Interviewer: A lysine on one of the target's helices meets an aspartate on the binder. The target is a helix-turn-helix transcriptional regulator from Bacillales: MKNLNFINARKKKQLTQAELAKLLKFVSKATISNWETGYSKPRLEMALTVSEILDEDVAFLFGYNVQESCTKNLFLYTK

The binder is an antibody Fv, and our first template is: VH: EVQLVESGGGLIQPGGSLRLSCAASGLNIIIADMHWVRQAPGKGLEWVSVLWVSGNTNYADSVKGRFTISRNNSKNTLYLQMNSLRAEDTAIYYCARLRKRRLSSWGQGTLVTVSS VL: DIQMTQSPSSVSASVGDRVTITCRASQGRPDNIAWYQQKPGKAPQLLIYAASNLASGVPPRFSGSGSGTDFTLTITSLQPEDFASYYCQQDGSGGGATFGGGTKVEIK

Co-folded model of the target and the binder:
């Protein structure tokens, strides 16, 4: 089942799958595509990083239920 | 905690140029959409520009072609280059993260006065 | 571009009063409406996000509601610290942001 919440959040940020993968370090475009089609989902730590980039709750994007006070800062590369 | 500190405002003649800076701490501006919002004295808030996390930019029609938003990633600093300034550009300029979850972050603002 | 029409532009009220402020989007069905409070000489502060959710630290006398193009901010029992200006905000159709014209809540 397609993850429309994640797809729409990425598009609202005007990011291609490749651009999002580049921001996430160690993530391929194919991995983003698998998250969007519902074939897989990111583990919680990666999901929290995606939540910060896309400015959406991790519960909304991927169904995880965590408190916002547990969000971690991450250093991201833009290359 | 996030702090945003604007600087570079001042008095400038019409037609002049000015560059505003917004130094960020507690927030990595590379992974946030960063905005400039202005407020003329006694008036409401007016959105000016955004630098998206993608690197794309958008501008209000009133400033398009005259203002340029940019950032320096190593200094964690957002900029607004303002050219061809007009009297109607007189305002307090805020940098902001207009995040839609629980929190937003705003600087204290820097005053730009454009006067003959 | 989406335009946000906010009313009233000002309201005079007393402590304890109920105050209702409205915002109408020119098009679309925004579900990302935010409300900001701004006190004189200060930067705005987030009050409500996603139409109805309270931002951190916001007291429960504030509430947001609405759907479609019509949204409201309600203060159920006005306190002295609530005399301020209030703005609604939505994402702009061109990717930016759009603010309503603002509502000044003044002491009667």
């Amino acid at each position: 089942m397609k993850n429309l919440n994640f797809i729409n959040a990425r598009k609202k940020k005007q990011l291609t799958q490749a651009e999002l993968a580049k921001l996430l370090k160690f993530v391929s475009k194919a991995t983003i595509s698998n998250w969007e089609t519902g074939y897989s989902k990111p583990r919680l730590e990666m999901a929290l990083t995606v939540s910060e980039i896309l400015d959406e709750d991790v519960a909304f994007l991927f169904g995880y239920n965590v408190q916002e006070s547990c969000t971690k800062n991450l250093f991201l590369y833009t290359k | 905690e996030v702090q945003l500190v604007e600087s570079g405002g001042g008095l400038i003649q019409p037609g002049g140029s000015l560059r505003l800076s917004c130094a960020a701490s507690g927030l990595n501006i590379i992974i946030a959409d960063m905005h400039w919002v202005r407020q003329a004295p006694g008036k409401g808030l007016e959105w000016v520009s955004v630098l998206w996390v993608s690197g794309n930019t958008n501008y209000a029609d009133s400033v398009k072609g005259r203002f340029t938003i940019s950032r320096n990633n190593s200094k964690n600093t957002l900029y607004l280059q303002m050219n061809s300034l007009r009297a109607e550009d007189t305002a307090i300029y805020y940098c902001a993260r207009l995040r839609k979850r629980r929190l937003s972050s705003w600087g204290q603002g820097t005053l730009v006065t454009v006067s003959s | 571009d989406i335009q946000m029409t906010q009313s009233p532009s000002s309201v005079s009220a007393s402590v304890g009063d109920r105050v209702t402020i409205t915002c109408r989007a020119s098009q679309g069905r925004p579900d990302n409406i935010a409300w900001y409070q701004q006190k004189p000489g200060k930067a705005p502060q987030l009050l409500i996000y996603a139409a109805s959710n309270l931002a951190s630290g916001v007291p429960p006398r504030f509430s947001g509601s609405g759907s479609g193009t019509d949204f409201t901010l309600t203060i159920t029992s006005l306190q002295p610290e609530d005399f301020a200006s209030y703005y609604c905000q939505q994402d702009g159709s061109g990717g930016g942001a759009t603010f309503g014209g603002g509502t000044k809540v003044e002491i009667k």

Designer: That lysine is K13. All structures and binding outcomes here are computed, not measured. Numbering runs sequentially along each chain; binder residues are marked heavy or light, and the rest are the target's.

Interviewer: The first trial pairs heavy D33G, at that salt bridge, with heavy R102T, where arginine rests against E68. What do you predict for target engagement?

Designer: Probably weaker engagement. No reliable pose emerges. Losing the charge opposite K13 is a plausible cause, though either edit could be responsible.

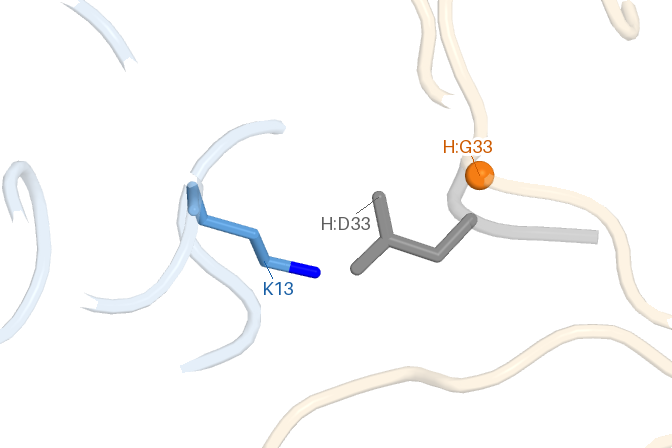
Heavy D33G overlaid on the earlier pose near K13, with the old side chain gray, the new orange and target residues blue. Throughout, dashed lines are the polar contacts of just the one model drawn; the text counts only contacts that most of the models share.

Interviewer: Heavy N56 hydrogen-bonds to Q14, while light D91 has no steady contact. What is your estimate for heavy N56D with light D91L?

Designer: Binding weakens, by this estimate, and the placement becomes uncertain. Aspartate lacks asparagine's hydrogen-bond donor, which may matter beside Q14.

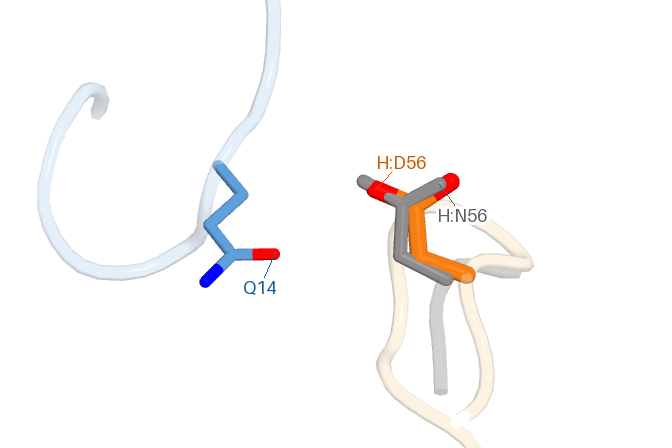
Heavy N56D beside Q14.

Interviewer: Heavy V53 lies against L15. What is the expected outcome of heavy V53R with light D91Y?

Designer: Probably diminished binding, again without a trustworthy pose. A long, charged arginine may suit that leucine poorly, or light D91 may support its own loop.

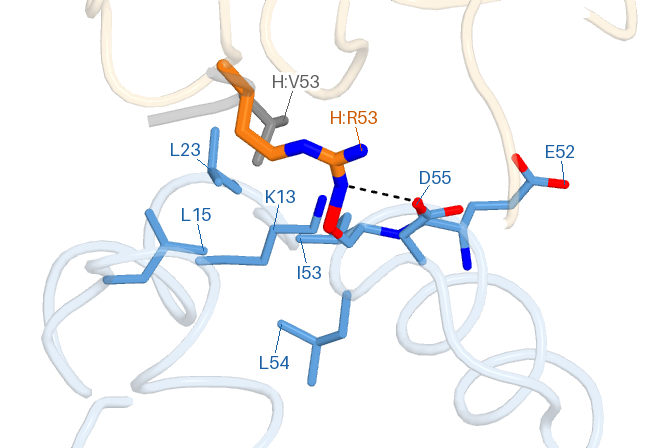
Heavy V53R among K13, L15, L23 and I53.

Interviewer: Heavy S54 also meets L15, and light N32 grazes K12. Tell me what heavy S54G with light N32D does to affinity.

Designer: It leaves predicted affinity about unchanged, so the template stays. Glycine only brushes L15, the aspartate forms no salt bridge with K12, and heavy N56 loses its bond to Q14. Those contacts appear dispensable.

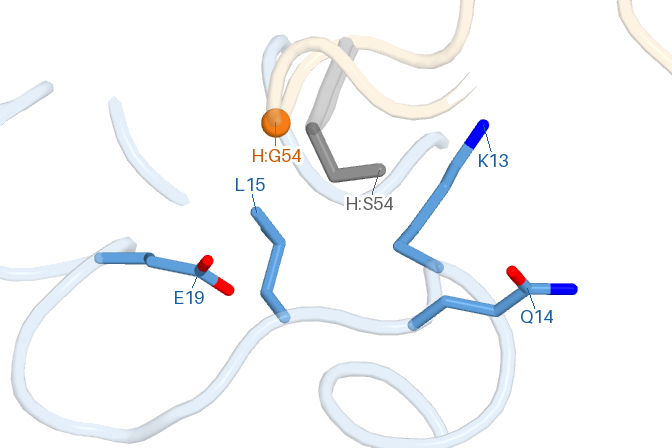
Heavy S54G near Q14, L15 and E19.

Interviewer: Heavy R101 touches E56 and pairs with D57. If the template acquires heavy R101K and heavy D33T, giving up the aspartate at K13, which way does binding move?

Designer: Downward, most likely, with no dependable pose. Lysine keeps its position positive while threonine removes a charge, so I suspect heavy D33T.

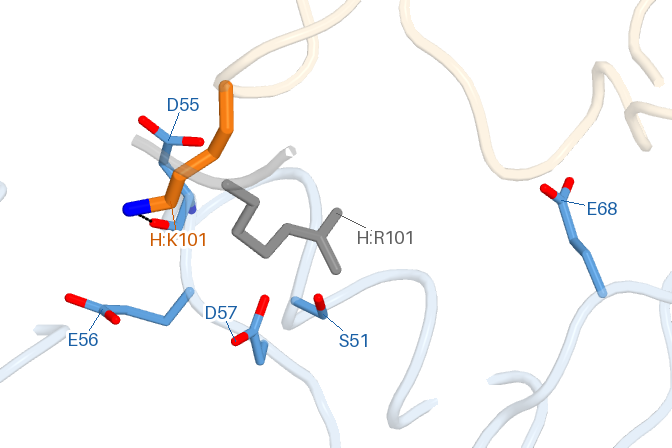
Heavy R101K near D55, E56 and D57.

Interviewer: In CDR-H1, heavy I31 sits on I53 and heavy A32 has no steady partner. Predict the consequence of heavy I31Y with heavy A32H.

Designer: Probably much stronger engagement, and this becomes the template. The pose shifts, tyrosine covers T49 as well as I53, and histidine lies against E52 and hydrogen-bonds to it. Together the rings seem to fit this helix better than the smaller side chains.

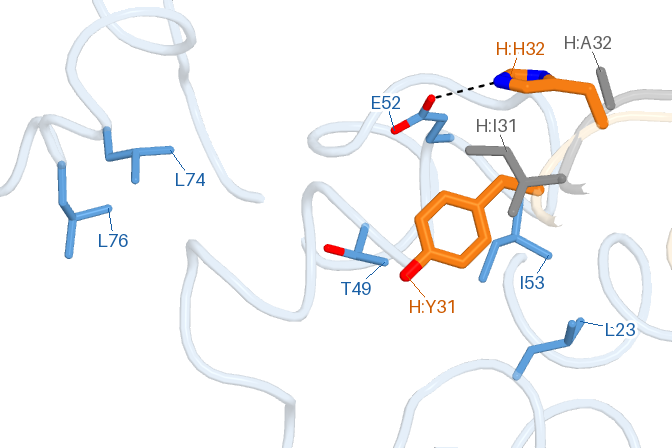
Heavy I31Y and heavy A32H near T49, E52 and I53.

Interviewer: Heavy D33 still pairs with K13, and light S93 has no stable contact. Your estimate for heavy D33E with light S93F?

Designer: It weakens binding, by this estimate. Glutamate keeps the salt bridge, phenylalanine finds no partner, and the pose moves. The longer acid may alter the spacing, but the contacts don't settle it.

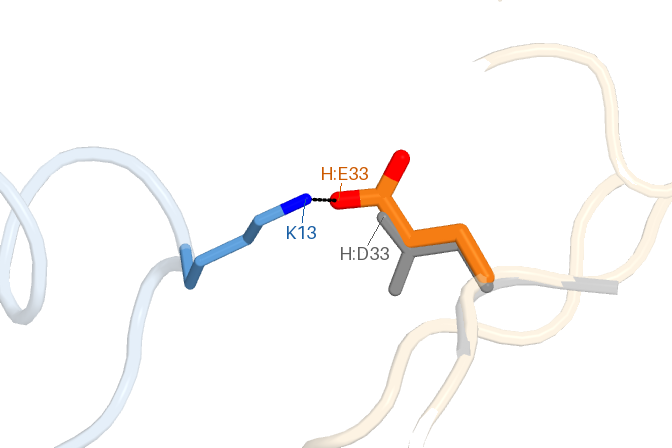
Heavy D33E opposite K13.

Interviewer: Heavy I30 just reaches L23, and heavy R101 lies along E56 and D57, pairing with the latter. What do you expect from heavy I30E with heavy R101K?

Designer: Probably improved binding, and both edits enter the template. In a shifted pose, glutamate rests on L23 and forms a salt bridge with K25. Lysine keeps the D57 pairing and adds a backbone hydrogen bond with D55. Heavy K100 gains a salt bridge to D55 and a bond to the E52 backbone. Better charge matching is a likely reason.

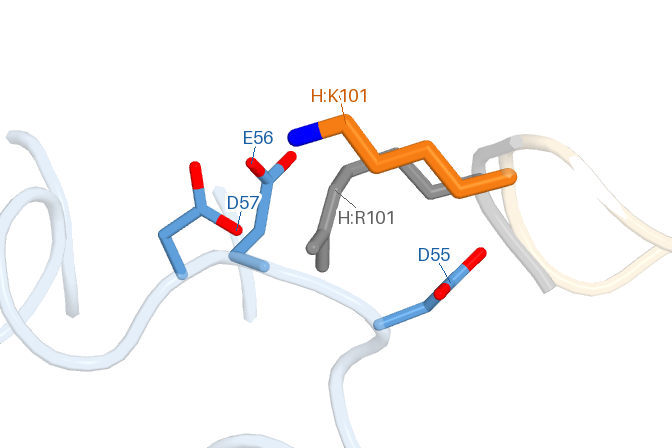
Heavy R101K beside D55, E56 and D57.

Interviewer: Heavy Y31 covers T49 and I53, and light S93 now skims Q14. What do heavy Y31R and light S93T do to affinity?

Designer: They lower it, in the prediction. Arginine keeps I53 and pairs with E52 but leaves T49, and threonine has no steady contact. As the pose shifts, the bridges from heavy E30 to K25 and heavy K100 to D55 break. The new charge pair apparently cannot compensate.

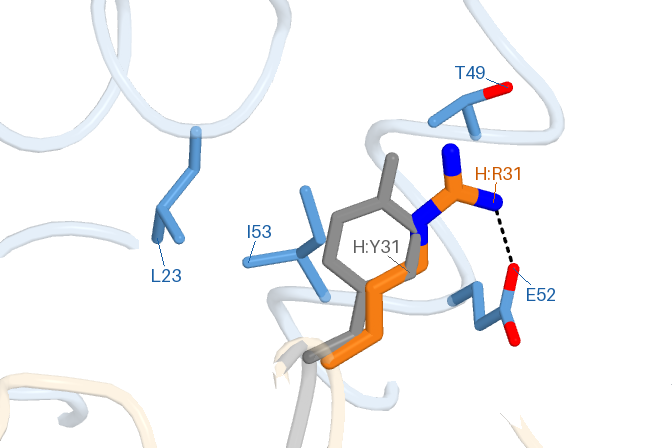
Heavy Y31R near T49, E52 and I53.

Interviewer: Suppose heavy Y31I and heavy H32S replace the rings on T49, I53 and E52. Where does binding go?

Designer: Sharply downward, most likely. Isoleucine touches E52 and I53 but misses T49, and serine seems too short to hold E52. Heavy K100 also loses its D55 bridge.

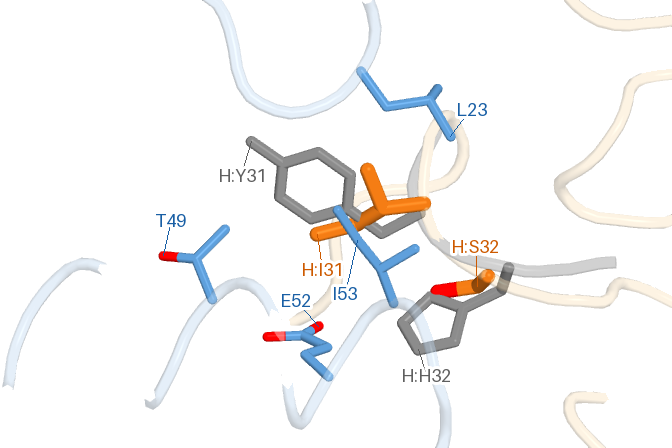
Heavy Y31I and heavy H32S near T49, E52 and I53.

Interviewer: Heavy H32 bonds to E52, while heavy S54 now lightly touches Q14, L15 and E19. Your prediction for heavy H32R with heavy S54V?

Designer: Probably far weaker engagement. Arginine bonds to the E52 backbone instead, and valine settles on L15. The shifted pose adds salt bridges to E56 and D57, but heavy E30 leaves L23 and heavy V53 leaves L15. That nonpolar fit may matter more than extra charge pairs.

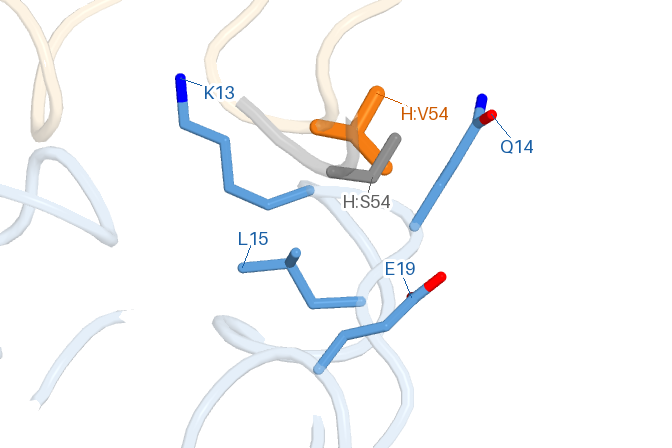
Heavy S54V near Q14, L15 and E19.

Interviewer: Heavy K100 holds D55 and the E52 backbone. How do you estimate heavy K100A together with heavy Y31N, at the T49 and I53 contact?

Designer: Binding weakens greatly, by this estimate. Asparagine meets E52 and I53 without T49, alanine hardly reaches D55, and heavy K101 loses D57 as the pose moves. Both smaller side chains plausibly give up useful reach.

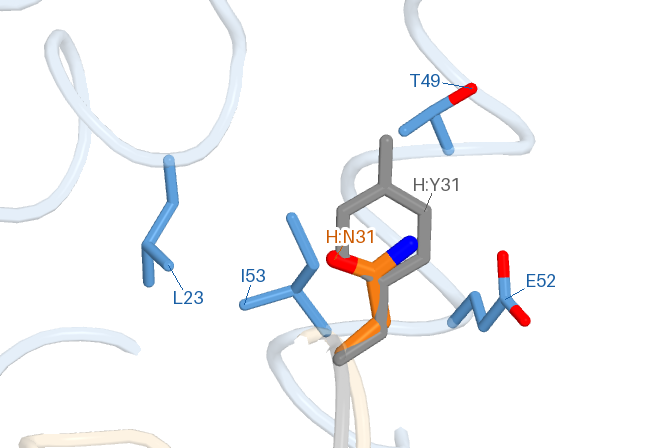
Heavy Y31N near T49, E52 and I53.

Interviewer: At those same positions and contacts, what is expected of heavy Y31L with heavy K100R?

Designer: Probably greatly diminished binding. Leucine retains only I53, and arginine merely grazes E52 and D55. Keeping hydrophobicity and charge seems insufficient when the shapes change.

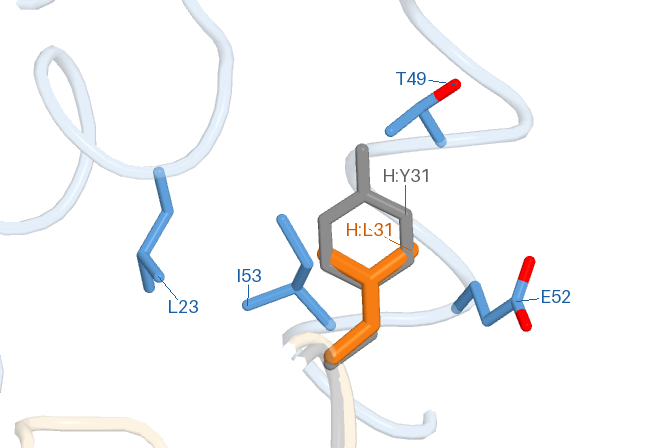
Heavy Y31L near T49, E52 and I53.

Interviewer: Heavy R99 began paired with D55 but now has no steady contact, while heavy K100 holds D55 and the E52 backbone. What do heavy R99K and heavy K100Q do to affinity?

Designer: They raise predicted affinity, giving a new template. Heavy K99 takes over the D55 salt bridge, and glutamine preserves the bond to the E52 backbone. Heavy K101 loses D57 but hydrogen-bonds to S51, and heavy V53 loses a contact with L23. Dividing the work between neighbors may suit CDR-H3 better.

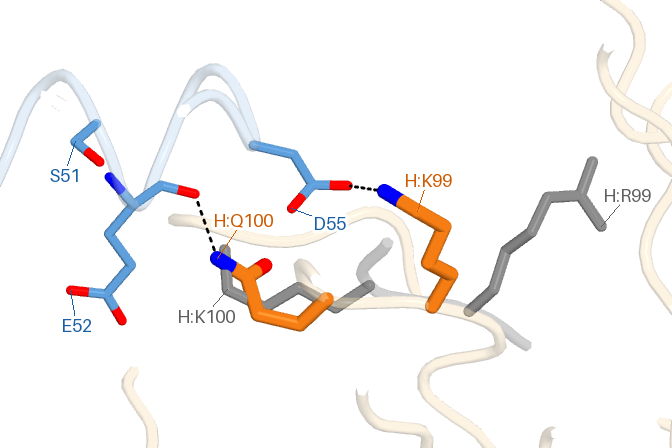
Heavy K100Q and heavy R99K near S51, E52 and D55.

Interviewer: With heavy Y31 still on T49 and I53, and light S93 brushing Q14, which direction would heavy Y31N and light S93E take binding?

Designer: Steeply downward, most likely. Asparagine keeps only I53, and glutamate finds no partner. The pose shifts, and heavy Q100 and heavy K101 lose their hydrogen bonds. Perhaps the tyrosine helps position the neighboring loop too.

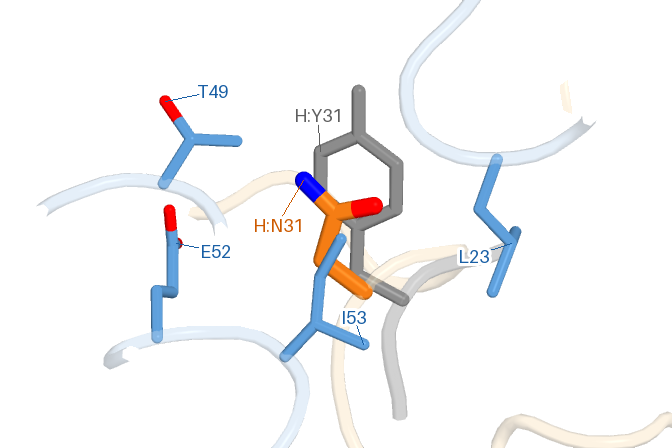
Heavy Y31N beside T49, E52 and I53.

Interviewer: Predict the consequence of heavy Y31E with heavy Q100Y, replacing the residues on T49 and I53 and on the E52 backbone.

Designer: Probably much weaker engagement. In an altered pose, glutamate pairs with K79, the new tyrosine rests on D55, and heavy H32 loses E52. An acid may be unwelcome so near E52.

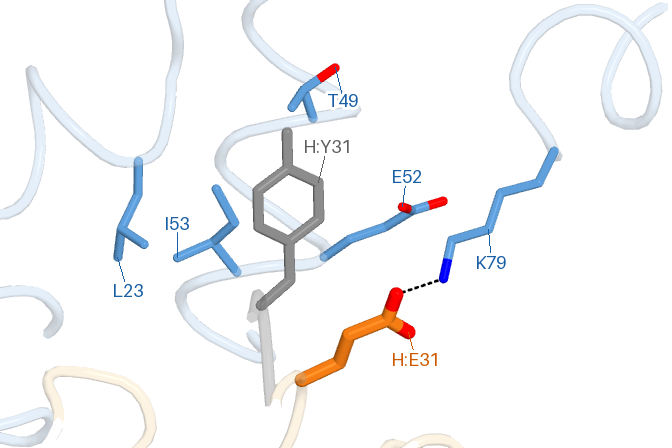
Heavy Y31E with T49, E52, I53 and K79.

Interviewer: Which design comes out best overall?

Designer: The template carrying heavy I30E, I31Y, A32H, R99K, K100Q and R101K, with the light chain unchanged. Its modelled interface is confident, and its predicted binding is far better than the start's: VH: EVQLVESGGGLIQPGGSLRLSCAASGLNIEYHDMHWVRQAPGKGLEWVSVLWVSGNTNYADSVKGRFTISRNNSKNTLYLQMNSLRAEDTAIYYCARLKQKRLSSWGQGTLVTVSS VL: DIQMTQSPSSVSASVGDRVTITCRASQGRPDNIAWYQQKPGKAPQLLIYAASNLASGVPPRFSGSGSGTDFTLTITSLQPEDFASYYCQQDGSGGGATFGGGTKVEIK

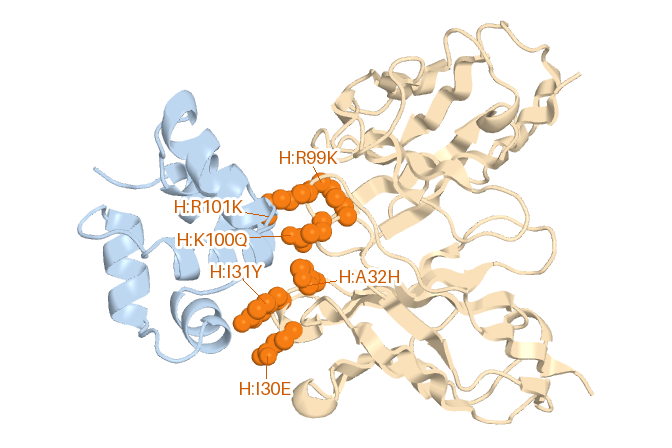
The final complex, with the target pale blue, the binder pale orange and changed side chains as orange spheres.

Interviewer: So what does this target want from a binder?

Designer: The predictions favor a heavy-chain interface, with tyrosine at heavy 31 spanning T49 and I53, histidine at heavy 32 bonding to E52, and aspartate at heavy 33 opposite K13. Heavy V53 supplies compact nonpolar contact with K13 and L15. Heavy E30 rests on L23, though its K25 bridge is not a steady feature of the final model.

In CDR-H3, they favor lysine at heavy 99 for D55, a hydrogen-bond donor such as glutamine at heavy 100 for the E52 backbone, and lysine at heavy 101 for S51 and D55.

Edits always come in pairs here, so individual credit remains an inference. Still, the predictions argue against replacing heavy Y31, H32 or D33, against large or minimal side chains at heavy 100, and against adding salt bridges at the expense of the fit along the helix carrying T49, E52 and I53.